# A Minibinder Against a CsgD-Family Regulator, One Substitution at a Time

The target was a DNA-binding CsgD family transcriptional regulator from Streptomyces, possibly just one domain of it.

Target sequence: MTRAGIFVENQLALLGIRYLLDAEADIQVAFAASTPFAVAPGSVDCLVLDRGLLGELPPAVPAARTVLLTRGPEPGSERTGATLPLDDAPLLLVDAIRRVAAPGPAPVRQGVATLSPREREVLGHLVEGCTHDQAARRIGISQHTVDTYVKRIRSKLGAHNKAQLVRAALTIP

Starting design, a minibinder and our first baseline: SRAERIRALQKLSLRLYKSPEFTEAEKEEIARLGTDLNPRVTRGILTDADLDYYQREWEEIASRPR

Folding the sequences together gives this model.
Amino acid sequence: MTRAGIFVENQLALLGIRYLLDAEADIQVAFAASTPFAVAPGSVDCLVLDRGLLGELPPAVPAARTVLLTRGPEPGSERTGATLPLDDAPLLLVDAIRRVAAPGPAPVRQGVATLSPREREVLGHLVEGCTHDQAARRIGISQHTVDTYVKRIRSKLGAHNKAQLVRAALTIP
Amino acid sequence: SRAERIRALQKLSLRLYKSPEFTEAEKEEIARLGTDLNPRVTRGILTDADLDYYQREWEEIASRPR
Repeated sequence: MTRAGIFVENQLALLGIRYLLDAEADIQVAFAASTPFAVAPGSVDCLVLDRGLLGELPPAVPAARTVLLTRGPEPGSERTGATLPLDDAPLLLVDAIRRVAAPGPAPVRQGVATLSPREREVLGHLVEGCTHDQAARRIGISQHTVDTYVKRIRSKLGAHNKAQLVRAALTIP
Repeated sequence: SRAERIRALQKLSLRLYKSPEFTEAEKEEIARLGTDLNPRVTRGILTDADLDYYQREWEEIASRPR
């Protein structure tokens, strides 16, 4: 059971995140608040935090155990365990929570073997030179869904553009 | 309103926790009260008596001699 605390200023987003995480049997929402408060050390395994609140909290939860939510795509913070745009949360947030809440060293780029079967299928088509639209047609899913899988693959492999993604796929055992 | 009172208590807890005048044990007490209160806020059932309790507890910690 992973205990997650949520600090998000926007009330509708906060409710959506609660709904999303409540569907996962291995994640307990310990609290969900739009106003920061003092968090006891060890009371949560992971903190989900709106970027607007980043400087408001004491260091009771390490940055390595924090998932930072941003308004749009931007490079991950070196100081947080994961960073993702709020719009990507429905597909990516659960995996990010599990990753940063796991015991051990700071999160590192994962190999191709840690991709889901669908993620591996999407990556295979991209390595072959397919556009996202071509991959979608060959798999039988929407282009929007392919775009979402590509974001997941990029996060897991630490690749920020297609060239890096292809390189990672070809060089990782 | 009760919502405004809850927000004020949340801010109070954070302000006290950040204050350098409290020992680590006192900071743990401050944060533990917030960790007890805020799941109840999230689930939506709090009385004015509940809020009085948390306010008194934080005020008691803040009033201790240093």

The structures and effects I report were all computed by a structure prediction model; none was measured.

1. The first candidate carried two substitutions, Y17N in the binder's helix 1 and R32G in helix 2. Y17 had packed against the target's A38 and P58, while R32 only grazed A40. Together they were predicted to be harmful, so the baseline stayed. The model no longer placed the binder reliably, leaving no new contacts to read. One possible reason is that glycine tends to loosen a helix, but the pair cannot be separated here.

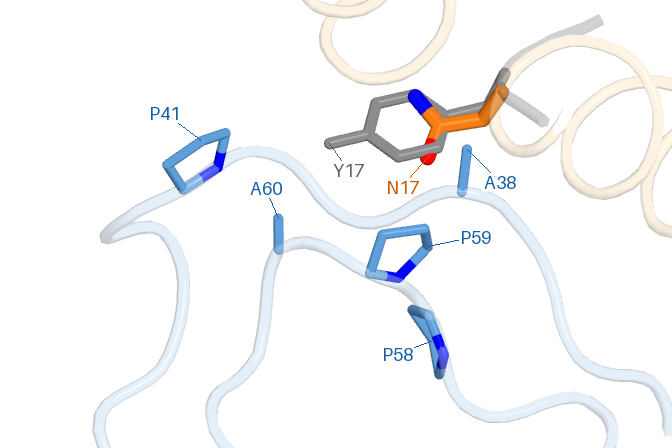
Y17N, with the old side chain in gray, the new one in orange and the target's A38, P41, P58, P59 and A60 in blue. Dashes in these pictures mark polar contacts in a single prediction; a bond that most other predictions lack is treated as absent in the text.

2. Next came L14M in helix 1 with A31Q in helix 2. L14 had sat against the target's P36, F37 and P58, and A31 against its A38 and A40. Predicted binding was reduced, and the baseline was kept. Again no trustworthy placement emerged. Glutamine is longer and more polar than alanine, which may suit the small, apolar A38 and A40 poorly, though methionine could share the blame.

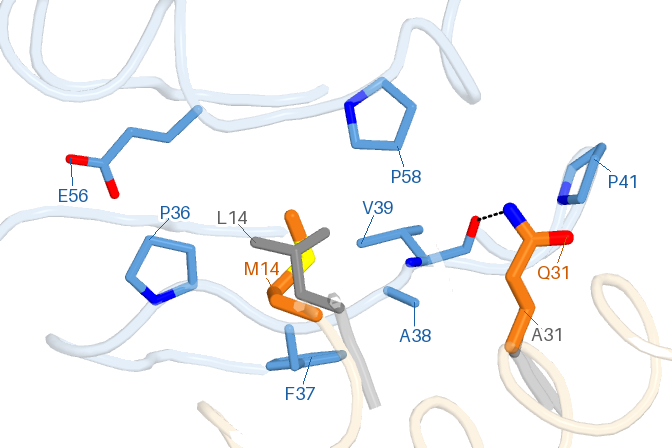
L14M and A31Q, shown with the target's P36, F37, A38, V39, P41, E56 and P58.

3. The third candidate joined Q10N to Y17N, both in helix 1. Q10 had lain on the target's T35 and F37, and Y17 on its A38 and P58. Predicted binding was improved, and this double variant became the baseline. Both asparagines kept the old partners. Elsewhere, the binder's P39 gained contact with F31, while S13 lost its hydrogen bond to the backbone of A38. Asparagine is smaller than either old residue yet still polar, which may ease the fit; the pair leaves the credit undivided.

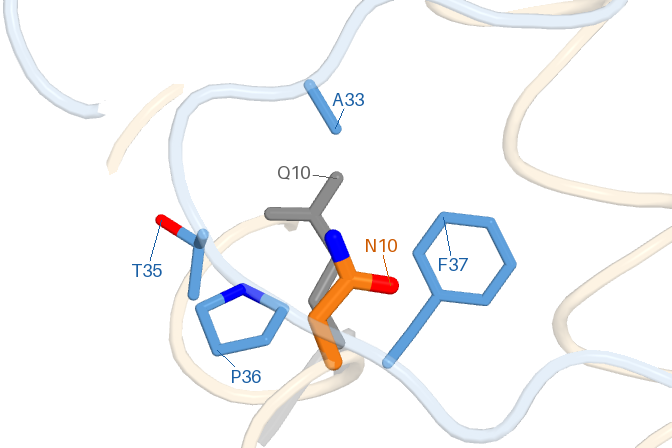
Q10N, shown with the target's A33, T35, P36 and F37.

4. A single substitution followed: G34A in helix 2, where the glycine made only slight contact with the target's F37. It was predicted to be strongly harmful, and the baseline did not change. The model lost its dependable placement of the binder. Alanine adds just one methyl group, and the contacts do not explain so large an effect.

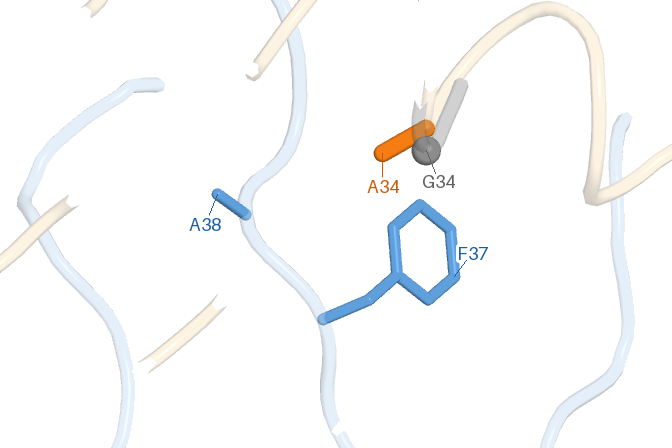
G34A laid onto the earlier design's pose, with the target's F37 and A38.

5. Then P39V, also in helix 2. P39 had packed on the target's A30 and F31. The change was predicted to be very helpful, and V39 entered the baseline. Oddly, valine touched A30 and F31 only lightly. The gains lay in helix 1: R7 met the target's T35, S13 regained its hydrogen bond to the backbone of A38, and L14 reached L57. The binder's T35 lost its packing on A40. Proline fits poorly inside a helix, so valine probably helped by relieving the binder's own backbone.

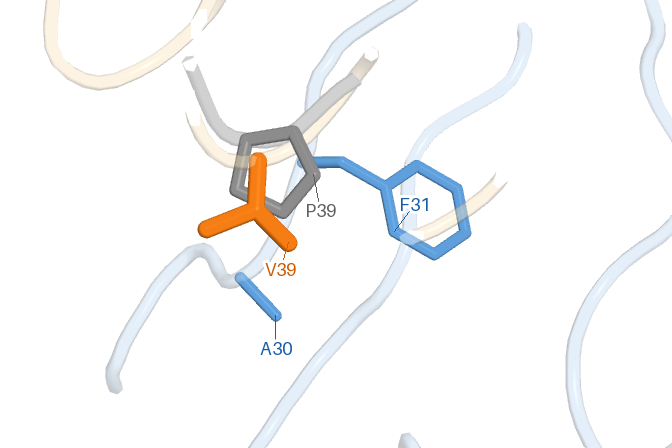
P39V, shown with the target's A30 and F31.

6. The next candidate paired L14T in helix 1 with N38S in helix 2. L14 now covered the target's P36, F37, L57 and P58, and N38 lay on F37. Predicted binding was greatly reduced, and the baseline held. No reliable interface remained. Threonine is smaller and more polar than leucine, so lost apolar contact is a plausible cause, but the serine came with it.

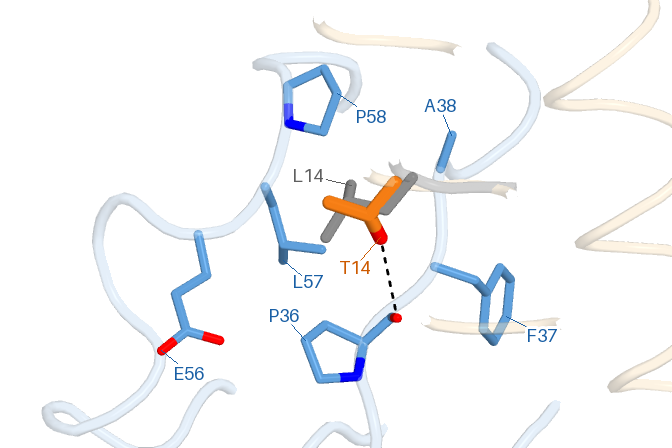
L14T, shown with the target's P36, F37, A38, E56, L57 and P58.

7. N17Y restored the starting tyrosine in helix 1, where N17 had packed on the target's A38 and P58. It was predicted to be harmless: binding came out essentially unchanged, and the baseline kept its asparagine. Tyrosine touched the same two residues, although L14 let go of L57. This edge of the interface apparently accepts either a large aromatic or a small polar side chain.

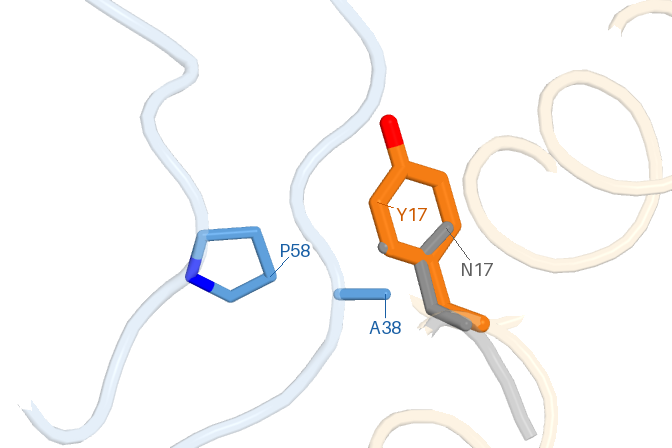
N17Y, shown with the target's A38 and P58.

8. Here N10K and K18R arrived together in helix 1. N10 had rested on the target's T35 and F37; K18 had hydrogen-bonded to the backbone of E56 and packed on P58. The pair was predicted to be severely harmful and was not adopted. K10 made only faint contact with A33, T35 and P36. R18 kept its hydrogen bond but packed on E56 instead. R7, S13 and L14 also lost contacts. A long, charged lysine probably suits the aromatic F37 badly, though arginine's share is unknown.

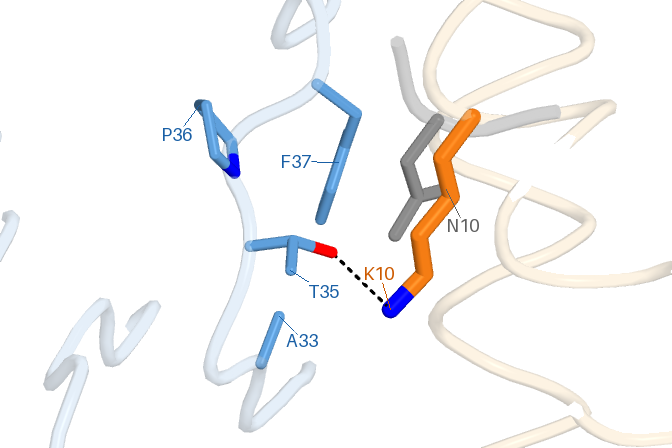
N10K, shown with the target's A33, T35, P36 and F37.

9. N38S was now tried alone in helix 2, where N38 had packed against the target's F37. Predicted binding fell sharply, and the baseline was retained. Serine still touched F37, and the binder's T35 regained packing on A40. Against that, K18 lost both its hydrogen bond to E56 and its packing on P58, and L14 lost L57. Serine is smaller than asparagine, so it may have supported F37 less fully.

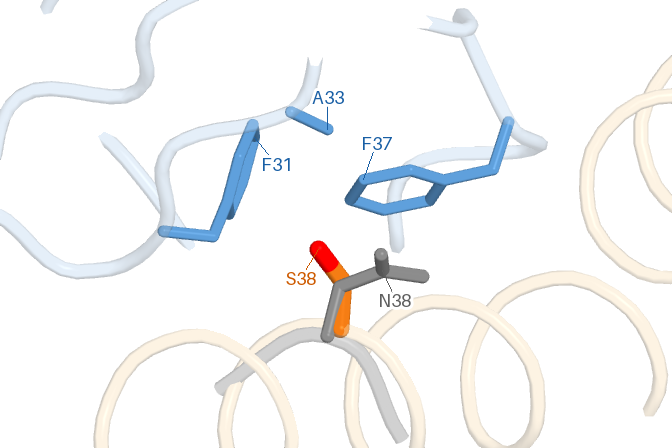
N38S, shown with the target's F31, A33 and F37.

10. G34K put a lysine in helix 2, where glycine had made light contact with the target's F37 and A38. It was predicted to be strongly harmful and went no further. The binder could not be placed with confidence. A long, charged side chain likely has little room or chemical company beside F37 and A38.

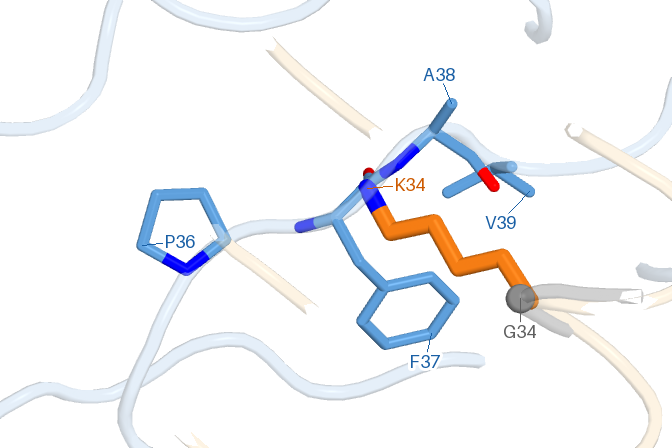
G34K laid onto the earlier design's pose, with the target's P36, F37, A38 and V39.

11. This candidate brought two aromatics to helix 2, R32W and T42Y. R32 had barely met the target's A40. T42 had hydrogen-bonded through its backbone to R18 and through its side chain to the backbone of A32, while packing on F31. Predicted binding was heavily reduced, and the baseline stood. The whole pose shifted. W32 packed on A40, S43 and K156; Y42 packed on R18, V29, F31 and A32 and hydrogen-bonded to D22. More contact was not better here, perhaps because such bulk displaced the original fit.

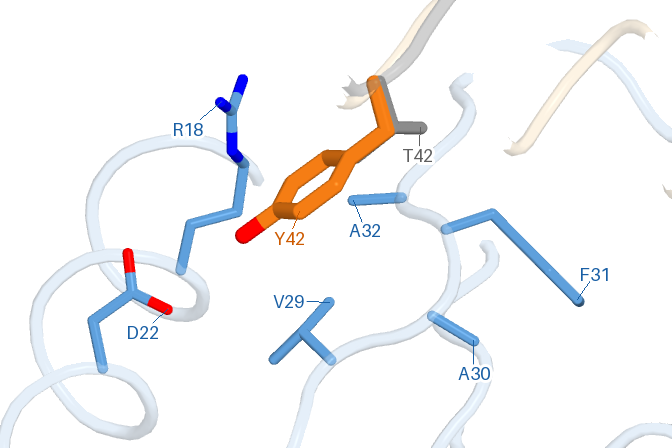
T42Y, with the old binder laid onto the new pose and the target's R18, D22, V29, A30, F31 and A32.

12. L14I was a conservative swap in helix 1, at the leucine covering the target's P36, F37, L57 and P58. Predicted binding was unchanged, and leucine stayed in the baseline. Isoleucine kept every partner except L57. Being equally apolar and similar in size, it seems to do much the same job.

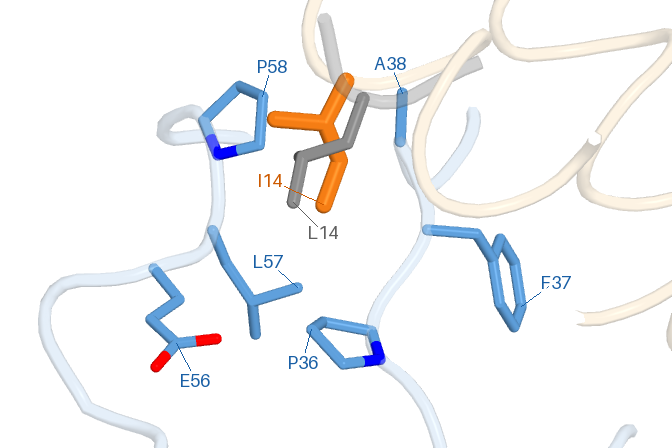
L14I, shown with the target's P36, F37, A38, E56, L57 and P58.

13. A31W and V39Y were both in helix 2. A31 had packed on the target's A38 and A40, and V39 had lightly touched A30 and F31. Together they were predicted to be very harmful, and neither was carried forward. W31 spread over A38, V39, A40 and P41, while Y39 just brushed A30. K18 lost its contacts with E56 and P58, and L14 lost L57. Tryptophan's size may have pushed helix 1 away, though tyrosine could have contributed.

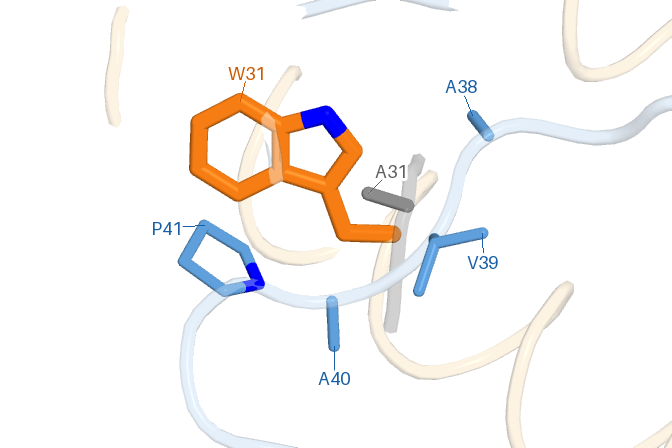
A31W, shown with the target's A38, V39, A40 and P41.

14. T35I replaced a helix 2 threonine whose side chain hydrogen-bonded to the backbone of the target's A40. The substitution was predicted to be strongly harmful, leaving the baseline as it was. I35 packed on F31, F37, V39 and S43, but the hydrogen bond was gone, as was K18's packing on P58. Isoleucine's side chain cannot hydrogen-bond, and the added apolar contact apparently did not compensate.

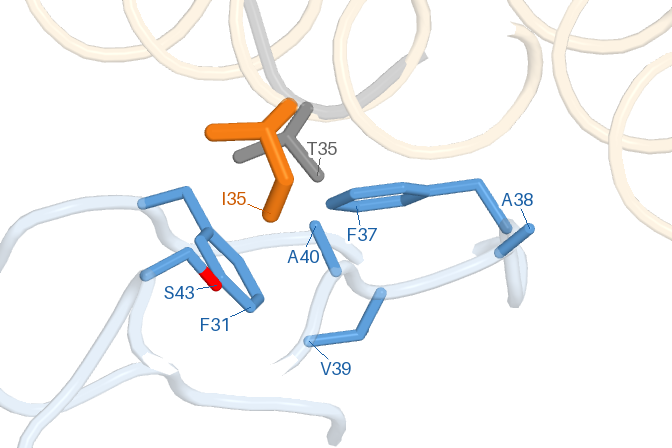
T35I, shown with the target's F31, F37, A38, V39, A40 and S43.

15. N17Y returned, this time with G34A. N17 had packed on the target's A38 and P58, and G34 had lightly touched F37 and A38. The pair was predicted to be harmless, with no real change in binding, and the baseline remained. Y17 kept its partners and A34 packed firmly on F37. L14 traded L57 for A38, and K18 lost P58. Alanine's small apolar side chain seems compatible with F37 in this background, which has V39 in place of P39.

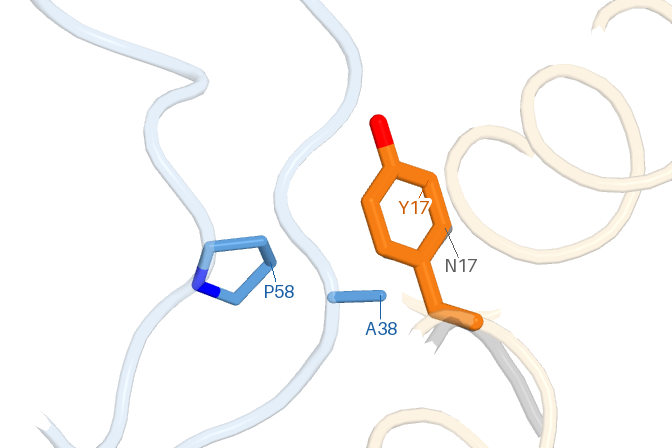
N17Y, shown with the target's A38 and P58.

16. T35V and T42S both altered helix 2. T35 had hydrogen-bonded to the backbone of the target's A40; T42 had bonded to R18 and A32 and packed on F31. Predicted binding dropped steeply, and the baseline survived. S42 preserved all of T42's contacts. V35 packed on F37, V39 and S43 without the hydrogen bond, and L14 lost L57. Valine's inability to hydrogen-bond is the likelier culprit, though the pair does not prove it.

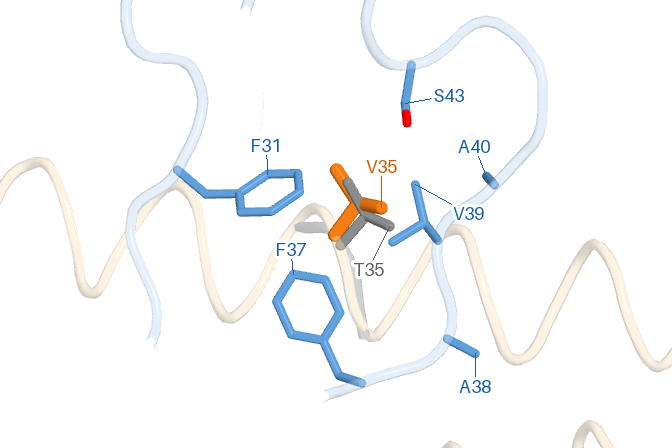
T35V, shown with the target's F31, F37, A38, V39, A40 and S43.

17. R7E in helix 1 was combined with G34A in helix 2. R7 had packed on the target's T35, and G34 had only skimmed F37 and A38. The combination was predicted to be helpful, and both substitutions joined the baseline. E7 still packed on T35, and A34 now packed on F37. The firmer apolar contact from alanine may have helped; the contacts offer no explanation for reversing the charge at position 7, and the two effects remain unseparated.

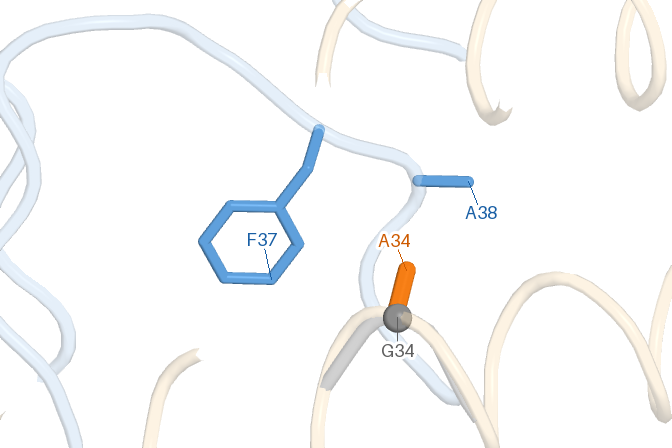
G34A, shown with the target's F37 and A38.

18. K18R in helix 1 came with A34N in helix 2. K18 had hydrogen-bonded to the backbone of the target's E56, and A34 had packed on F37. Predicted binding was reduced, so the baseline was untouched. R18 kept the hydrogen bond and also packed on E56; N34 still met F37. N10 exchanged its hydrogen bond to T35 for one to that residue's backbone, and K11 gained packing there. Asparagine's polarity may suit F37 less well than alanine, but arginine cannot be cleared.

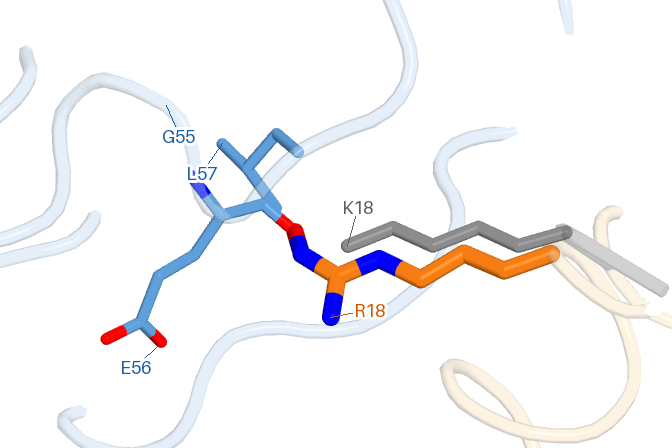
K18R, shown with the target's G55, E56 and L57.

19. A31I and A34L enlarged two helix 2 alanines. A31 had packed on the target's A38 and A40, and A34 on F37. The pair was predicted to be extremely harmful, and the baseline was not replaced. I31 reached A38, V39 and A40, yet L34 barely met F37. N10 lost its hydrogen bond to T35, and L14 lost L57 and P58. Extra bulk probably disturbed the close fit of the helices.

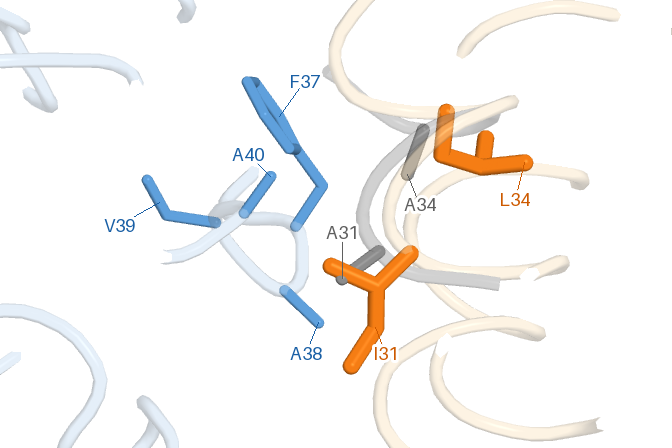
A31I and A34L, shown with the target's F37, A38, V39 and A40.

That left the baseline from candidate 17 as the overall best, with R7E, Q10N, Y17N, G34A and P39V. It was predicted to bind far better than the starting design.

Final design: SRAERIEALNKLSLRLNKSPEFTEAEKEEIARLATDLNVRVTRGILTDADLDYYQREWEEIASRPR

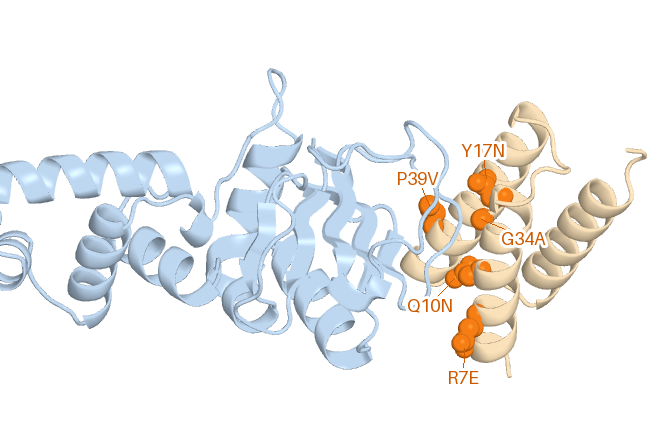
The whole final complex, with the target in pale blue, the binder in pale orange and the side chains that differ from the start as orange spheres.

So what does this target want from a binder? The predictions favor two helices, with small side chains where they run close to the surface. In helix 1, position 14 needs an apolar side chain against P36, F37 and P58; leucine and isoleucine served equally. Position 10 appears to suit a short polar residue beside T35 and F37, and lysine is a poor prospect. Position 17 tolerates asparagine or tyrosine, and K18's hydrogen bond to the backbone of E56 looks worth keeping.

In helix 2, T35 should keep its hydrogen bond to the backbone of A40, since apolar replacements fared badly. N38 should stay against F37. Alanine looks best at 31, where every larger residue tried came in a losing pair. It also suits 34, but only once valine had replaced proline at 39. T42 is best left alone, although serine was never tested there by itself. Above all, avoid bulk at 31 and 34, a lysine facing F37, and the assumption that more contact means better predicted binding.